Designing an antibody Fv against an AsnC/Lrp protein

The target is the transcription regulator AsnC/Lrp ligand binding domain-containing protein from Sulfolobales.

Target sequence: MPVKAYILVVTAVGKETDVANSIKRINGVKEANPVYGEYDVVAEIVTDSLDELNKVISQIRKDPSILRTVTLIVM

Starting Fv, numbered sequentially along each chain: VH: EVQLLESGGGLVQPGGSLRLSCAASGFTLSSYFMMWVRQAPGKGLEWVSSINRYDGSTFYADTVKGRFTISRDNSKNTLYLQMNSLRAEDTAVYYCARVPSGGLFALDYWGQGTLVTVSS VL: QSALTQPASVSGSPGQSITISCTGTSSDVENLDFASWYQQHPGKAPKLMIYDVSKRPSGVSNRFSGSKSGNTASLTISGLQAEDEADYYCSSDDSGGNPVFGTGTKVTVL

Predicted structure:
Amino acid sequence: MPVKAYILVVTAVGKETDVANSIKRINGVKEANPVYGEYDVVAEIVTDSLDELNKVISQIRKDPSILRTVTLIVM
Amino acid sequence: EVQLLESGGGLVQPGGSLRLSCAASGFTLSSYFMMWVRQAPGKGLEWVSSINRYDGSTFYADTVKGRFTISRDNSKNTLYLQMNSLRAEDTAVYYCARVPSGGLFALDYWGQGTLVTVSS
Amino acid sequence: QSALTQPASVSGSPGQSITISCTGTSSDVENLDFASWYQQHPGKAPKLMIYDVSKRPSGVSNRFSGSKSGNTASLTISGLQAEDEADYYCSSDDSGGNPVFGTGTKVTVL
């Protein structure tokens, strides 16, 4: 059963596009875009399990240009 | 039985072009994140290019960016690497490889490789 | 400089255990949480031996085990056999999501 989530990302100033591109390189990331508003990047993640989702989130958070994230898991 | 079979390698002069093919069997290519990895004679493994299974986004090592293009043809279940403006440094065995579903990084199946030699 | 450093060679006698280290040497490859290991015999394609630091794919002998401590991942081969003589590569992603392979280790079995 696939798991779907959105991750909302706040980046360091000027790093939005670089962070979006880095996120897209990770297996499980369906889409990642720089956006205007309170957050700087929105990504859609699809994995086979919650364990795999946690691994993707952990890899995303390793980028030092990311200041904070919020994960929204689809019901 | 998952299989990957590369072809299209050969001898080419600097500045030349080659297109590598990787025929997949035993699985649907477009369902997996796919990569090209190369190995120069007597050297280690080097990632070359990747294609995302969902939106088809492509990524390249800095050493090949602007010269190489990864693509796939889902109707033929085949991955490609178009290599232009070839240099001596591109001489290597080229492997296609599959990332398993849901993994962050691992290459669970590799082809046998195809040799590209760039020489005057 | 390479982001993942391995010893150039490791040797052991049949039946012994050996360990191959893989160390992240830059801020881009810290905390090898998802390290993988590949075995490559001469003239052959690499074969996945370990993923996710310590997990074995189906068909890989339990003589192969993986671990990590800090920014160093380790592959241990117990009960060393002649067929284990090969090159071994670790791999992980850098902070930008790009795959990185270690420098490679030649294992020699006496």

All structures and binding outcomes here are computed predictions rather than measurements.

1. Problem: Do VL N31D, G97A and P99L weaken the predicted interaction with the target? Solution: No, the modelled interaction tightens, and all three are carried forward. In CDR-L1, VL D31 keeps the backbone hydrogen bond to target K62 and adds packing there. In CDR-L3, the methyl of VL A97 rests against target R25 and I26, where glycine only grazed R25, while VL 99 makes no lasting contact either way. VL D93 also gains a hydrogen bond to target Q59 and a salt bridge to K62. No single replacement can take the credit.

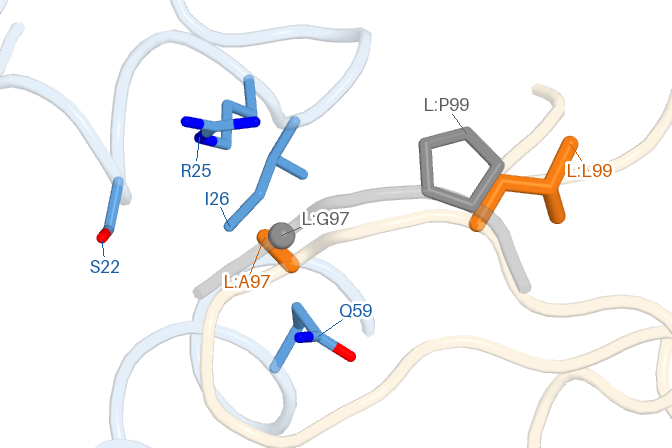
VL G97A and P99L with target S22, R25, I26 and Q59, showing old side chains in gray, new ones in orange and target residues in blue. Dashes in these pictures mark polar contacts in a single prediction; some don't hold up in repeat predictions, and the text doesn't count them.

2. Problem: Predict the direction in which VH S101F and L104T shift affinity. Solution: Downward; predicted affinity drops. In CDR-H3, phenylalanine lacks the hydroxyl with which VH S101 bonds to target D48. The shorter, more polar threonine gives up the packing of VH L104 against target N27, K55 and V56, and VH F105 leaves target Q59.

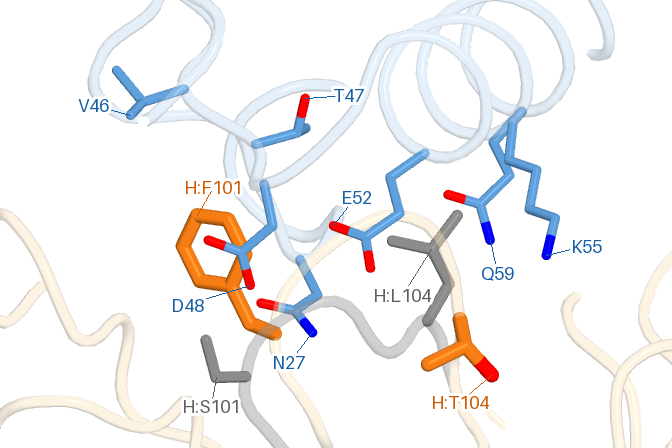
VH S101F and L104T with target N27, D48, E52, K55 and Q59.

3. Problem: Would a candidate with VH Y54R and VL F34H bind less well than the best design so far? Solution: Yes, it is predicted to bind far less well. The ring of VH Y54, in CDR-H2, lies against target G28, V29 and K30, and that of VL F34, in CDR-L1, against target K55. The candidate cannot be placed reliably, so lost packing is only a possible explanation.

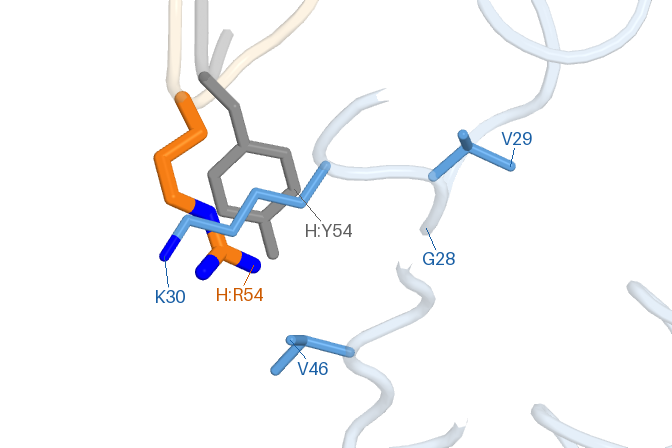
VH Y54R with target G28, V29, K30 and V46.

4. Problem: Are VH V99I and VL G96K worth making? Solution: Probably, yes. A gain in binding is predicted, and both join the best design so far. VH I99 in CDR-H3 sits against target N27, as valine did. In CDR-L3, VL G96 only brushes target S22 and R25, whereas lysine forms a salt bridge with target D63 and a backbone hydrogen bond to R25. The charge pairing plausibly helps, though it is not tested alone.

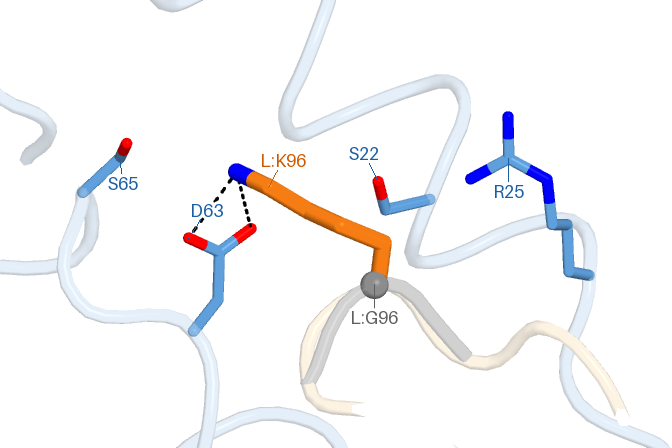
VL G96K with target S22, R25, D63 and S65.

5. Problem: Do VH F33I, Y54N and G102D weaken the interaction? Solution: Yes, the predicted interaction is much weaker. In CDR-H1, VH I33 keeps target N27 but loses R25. VH N54 merely skims target K30, giving up tyrosine's packing and its hydrogen bond to the target V46 backbone. In CDR-H3, VH D102 puts a negative charge beside target E52, where glycine made little contact, and repulsion may add to the cost.

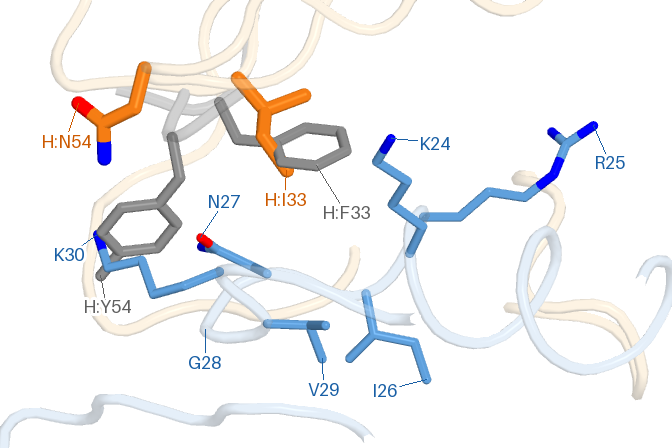
VH F33I and Y54N with the target stretch from K24 to K30.

6. Problem: Which way do VH F59G and VL D31E shift affinity? Solution: Sharply downward, by prediction. VH F59 in CDR-H2 lies against target K24 and R25, whose long side chains offer a ring some nonpolar surface; glycine has no side chain to do this. VL E31 keeps its charge but loses close contact with target K62. VH S57 newly meets target K24, apparently without compensating.

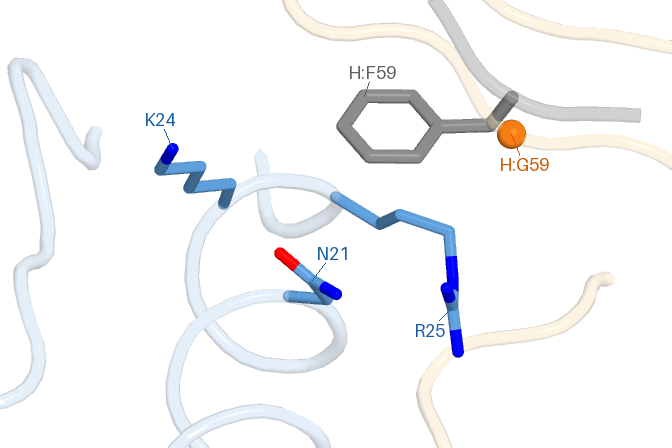
VH F59G with target N21, K24 and R25.

7. Problem: Would a candidate with VH F59V, VH S101L and VL D94N bind less well than the best design so far? Solution: Yes, far weaker binding is expected. Valine removes the ring beside target K24 and R25, and leucine cannot replace serine's hydrogen bond to target D48. VL D94 in CDR-L3 bonds to target Q59 through its backbone, but without a trustworthy model of the candidate, that bond's fate is unknown.

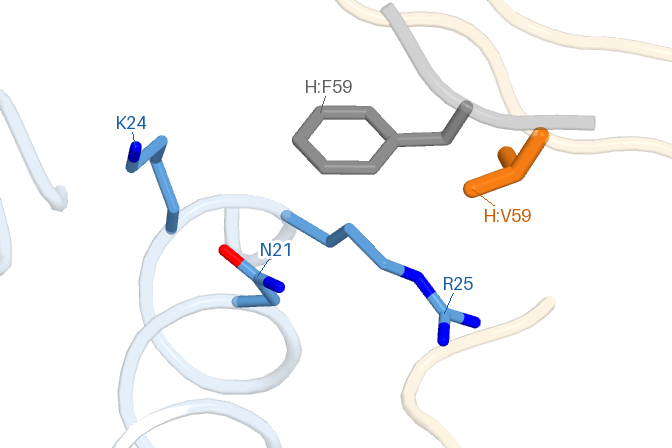
VH F59V with target N21, K24 and R25.

8. Problem: Are VH Y54L, VH F59D and VL D31T worth making? Solution: Probably not; binding is predicted to fall steeply. The VH replacements remove rings that cover target K24, R25 and G28 to K30, while threonine removes an acid beside target K62. No dependable binding arrangement emerges, so contacts cannot show which loss matters most.

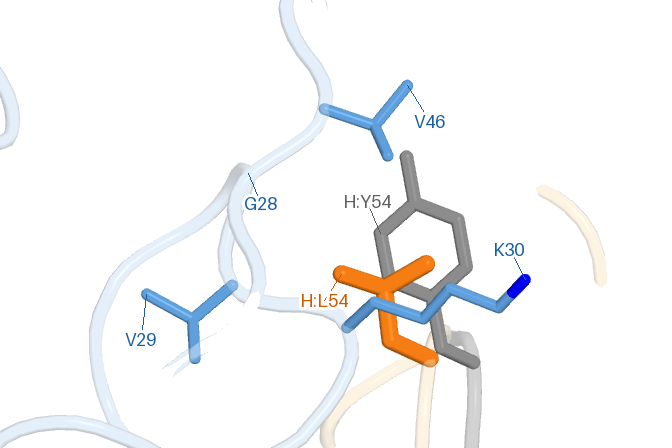
VH Y54L, laid onto the earlier design's pose, with target G28, V29, K30 and V46.

9. Problem: Do VH G102A, VL D94Q and VL K96E weaken the interaction? Solution: Yes, a large weakening is predicted. Beforehand, VH G102 lies near target D48 and E52, VL D94 bonds to target Q59, and VL K96 pairs with target D63. Reversing the lysine's charge could turn attraction into repulsion, but the candidate's placement is too uncertain to confirm this.

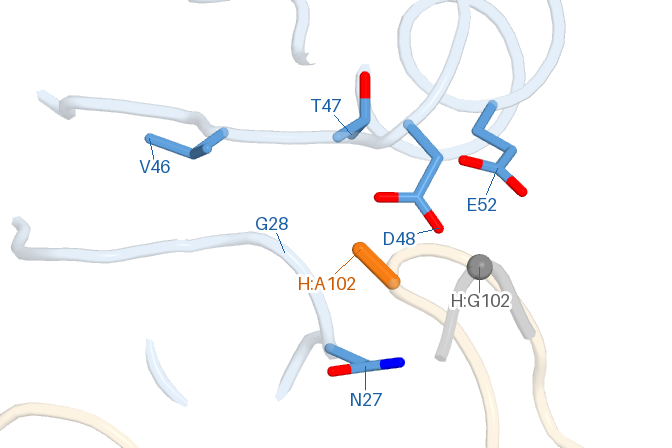
VH G102A, laid onto the earlier design's pose, with target N27, D48 and E52.

10. Problem: Predict the direction in which VH F59D and VL K96Y shift affinity. Solution: Neither; predicted affinity is about unchanged, and the pair is not kept. VH D59 loses packing against target K24 but forms a salt bridge with R25. VL Y96 loses the salt bridge to target D63, yet lies against D63 and P64 and keeps the backbone bond to R25. Gains and losses may cancel.

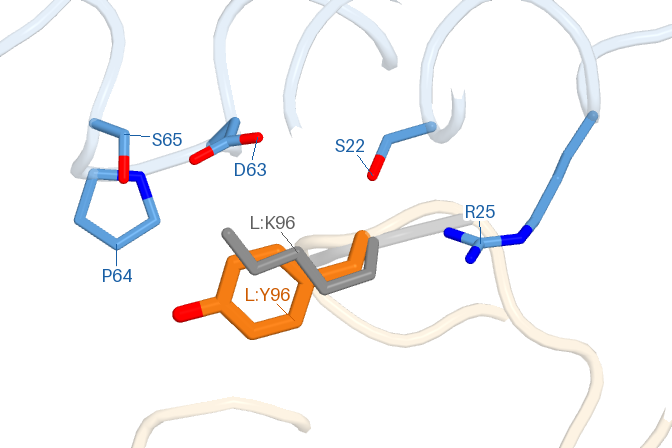
VL K96Y with target R25, D63 and P64.

11. Problem: Would a candidate with VH G102K, VL F34E and VL A97E bind less well than the best design so far? Solution: Yes, modelled binding is far poorer. VL E34 loses the ring's packing against target K55 and Q59, and VL D94 loses its bond to Q59. Yet VH K102 now reaches target E52, and VL E97 extends beyond target I26 to S22, R25 and a hydrogen bond with Q59. Added contacts need not improve a design.

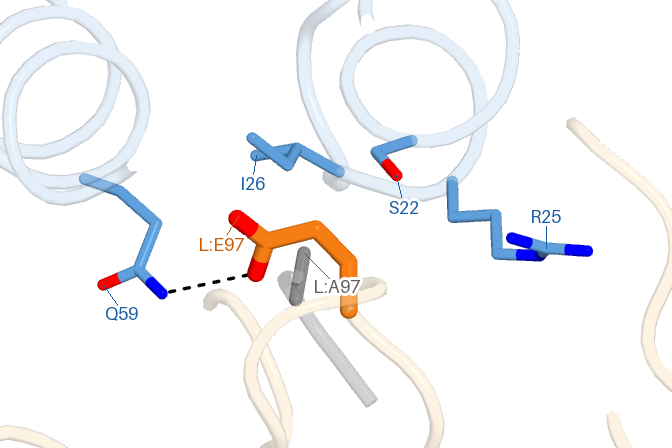
VL A97E with target S22, R25, I26 and Q59.

12. Problem: Are VH F59N and G102N worth making? Solution: Probably not; binding is predicted to fall. VH N59 still meets target R25 but no longer K24, and VH N102, like glycine, hardly engages target E52. Hydrogen bonds from VH N52 to target V29 and from VL N98 to target R25 also disappear, suggesting a wider loosening.

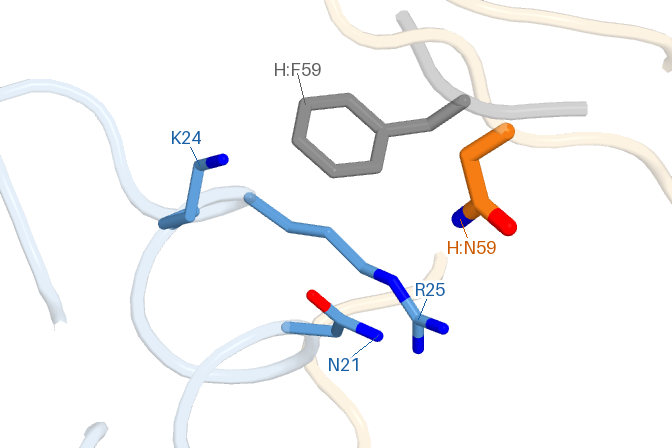
VH F59N with target N21, K24 and R25.

13. Problem: Do VH L29I and VL D93N weaken the interaction? Solution: No, the predicted interaction tightens, and both are carried forward. VH 29 in CDR-H1 has no stable target contact before or after. In CDR-L3, VL N93 preserves aspartate's packing and hydrogen bond with target Q59. Elsewhere, VL D33 gains a salt bridge to target K62, which may help; the replaced residues' own contacts do not explain the gain.

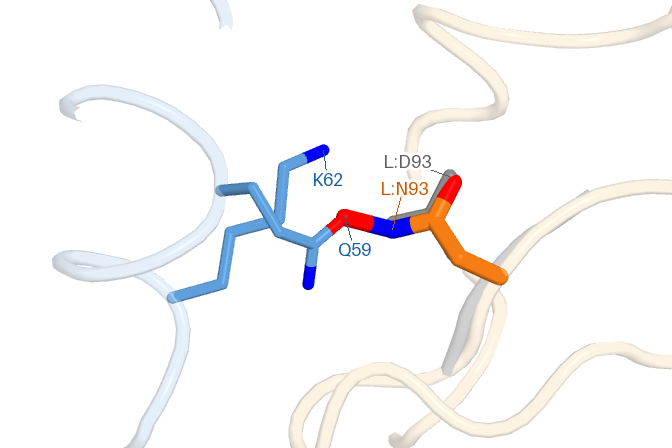
VL D93N with target Q59 and K62.

14. Problem: Which way do VH R53S and F59T shift affinity? Solution: Downward; computed affinity drops. In CDR-H2, VH S53 loses only arginine's faint touch on target N27, while VH T59 keeps target R25 but loses K24. Salt bridges from VH D55 to target K24 and from VL D33 to target K62 also vanish. A poorer hold on these lysines may be responsible.

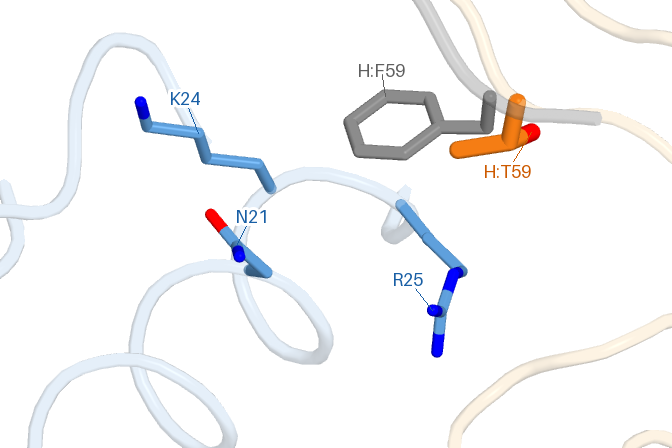
VH F59T with target N21, K24 and R25.

15. Problem: Would a candidate with VH D55Q, VH L104F and VL F34R bind less well than the best design so far? Solution: Yes, far less well, by prediction. Neutral VH Q55 in CDR-H2 forfeits the salt bridge to target K24. VH F104 trades packing against target I26 and K55 for a backbone bond to N27. VL R34 still meets target K55 and bonds to its backbone, but loses target Q59, as does VL N93.

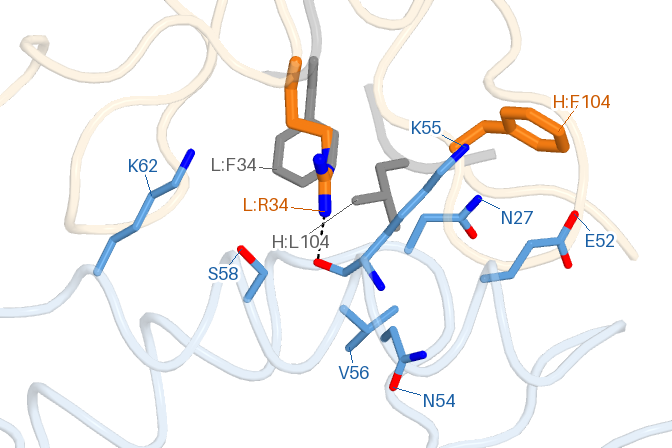
VH L104F and VL F34R with target N27, K55, V56 and S58.

16. Problem: Are VH R53L and VL D31E worth making? Solution: Not for binding; little change is expected, and neither is kept. VH 53 only grazes target N27 with either side chain. The longer VL E31 loses aspartate's salt bridge to target K62 at little apparent cost. This suggests, without isolating it, that VH F59G is the costlier replacement in candidate 6.

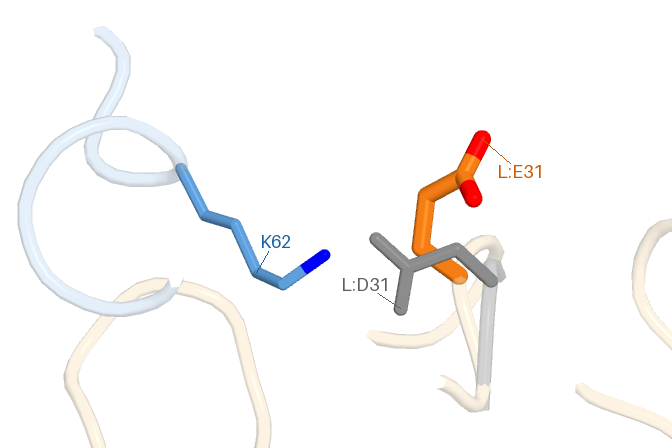
VL D31E with target K62.

The best design overall is candidate 13, which carries VH L29I and V99I with VL N31D, D93N, G96K, G97A and P99L. Its interface is confidently modelled, and it is predicted to bind far better than the start.

Final sequence: VH: EVQLLESGGGLVQPGGSLRLSCAASGFTISSYFMMWVRQAPGKGLEWVSSINRYDGSTFYADTVKGRFTISRDNSKNTLYLQMNSLRAEDTAVYYCARIPSGGLFALDYWGQGTLVTVSS VL: QSALTQPASVSGSPGQSITISCTGTSSDVEDLDFASWYQQHPGKAPKLMIYDVSKRPSGVSNRFSGSKSGNTASLTISGLQAEDEADYYCSSNDSKANLVFGTGTKVTVL

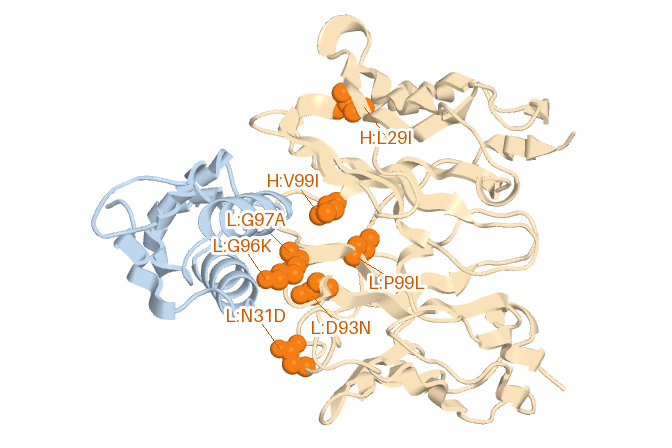
The final complex, with the target in pale blue, the binder in pale orange and side chains that differ from the start as orange spheres.

Along target K24 to K30, the predictions favor aromatic rings at VH 33, 54 and 59, an acid at VH 55 for target K24, and an aliphatic side chain at VH 99 for target N27. Aspartate at VH 59 is tolerated alongside VL K96Y. They also favor serine at VH 101 for target D48, with VH L104 and VL F34 against target K55.

Around target Q59 to D63, they favor complementary polar groups: an amide at VL 93 for Q59, acids at VL 31 and 33 for K62, and lysine at VL 96 for D63. A small alanine at VL 97 suits target I26.

The predictions argue against stripping away the rings, placing bulky hydrophobic residues at VH 101, or setting acids beside target E52 or D63. Every candidate that replaces VH G102 also fares worse. Because all replacements come in groups, these preferences for individual positions remain inferences.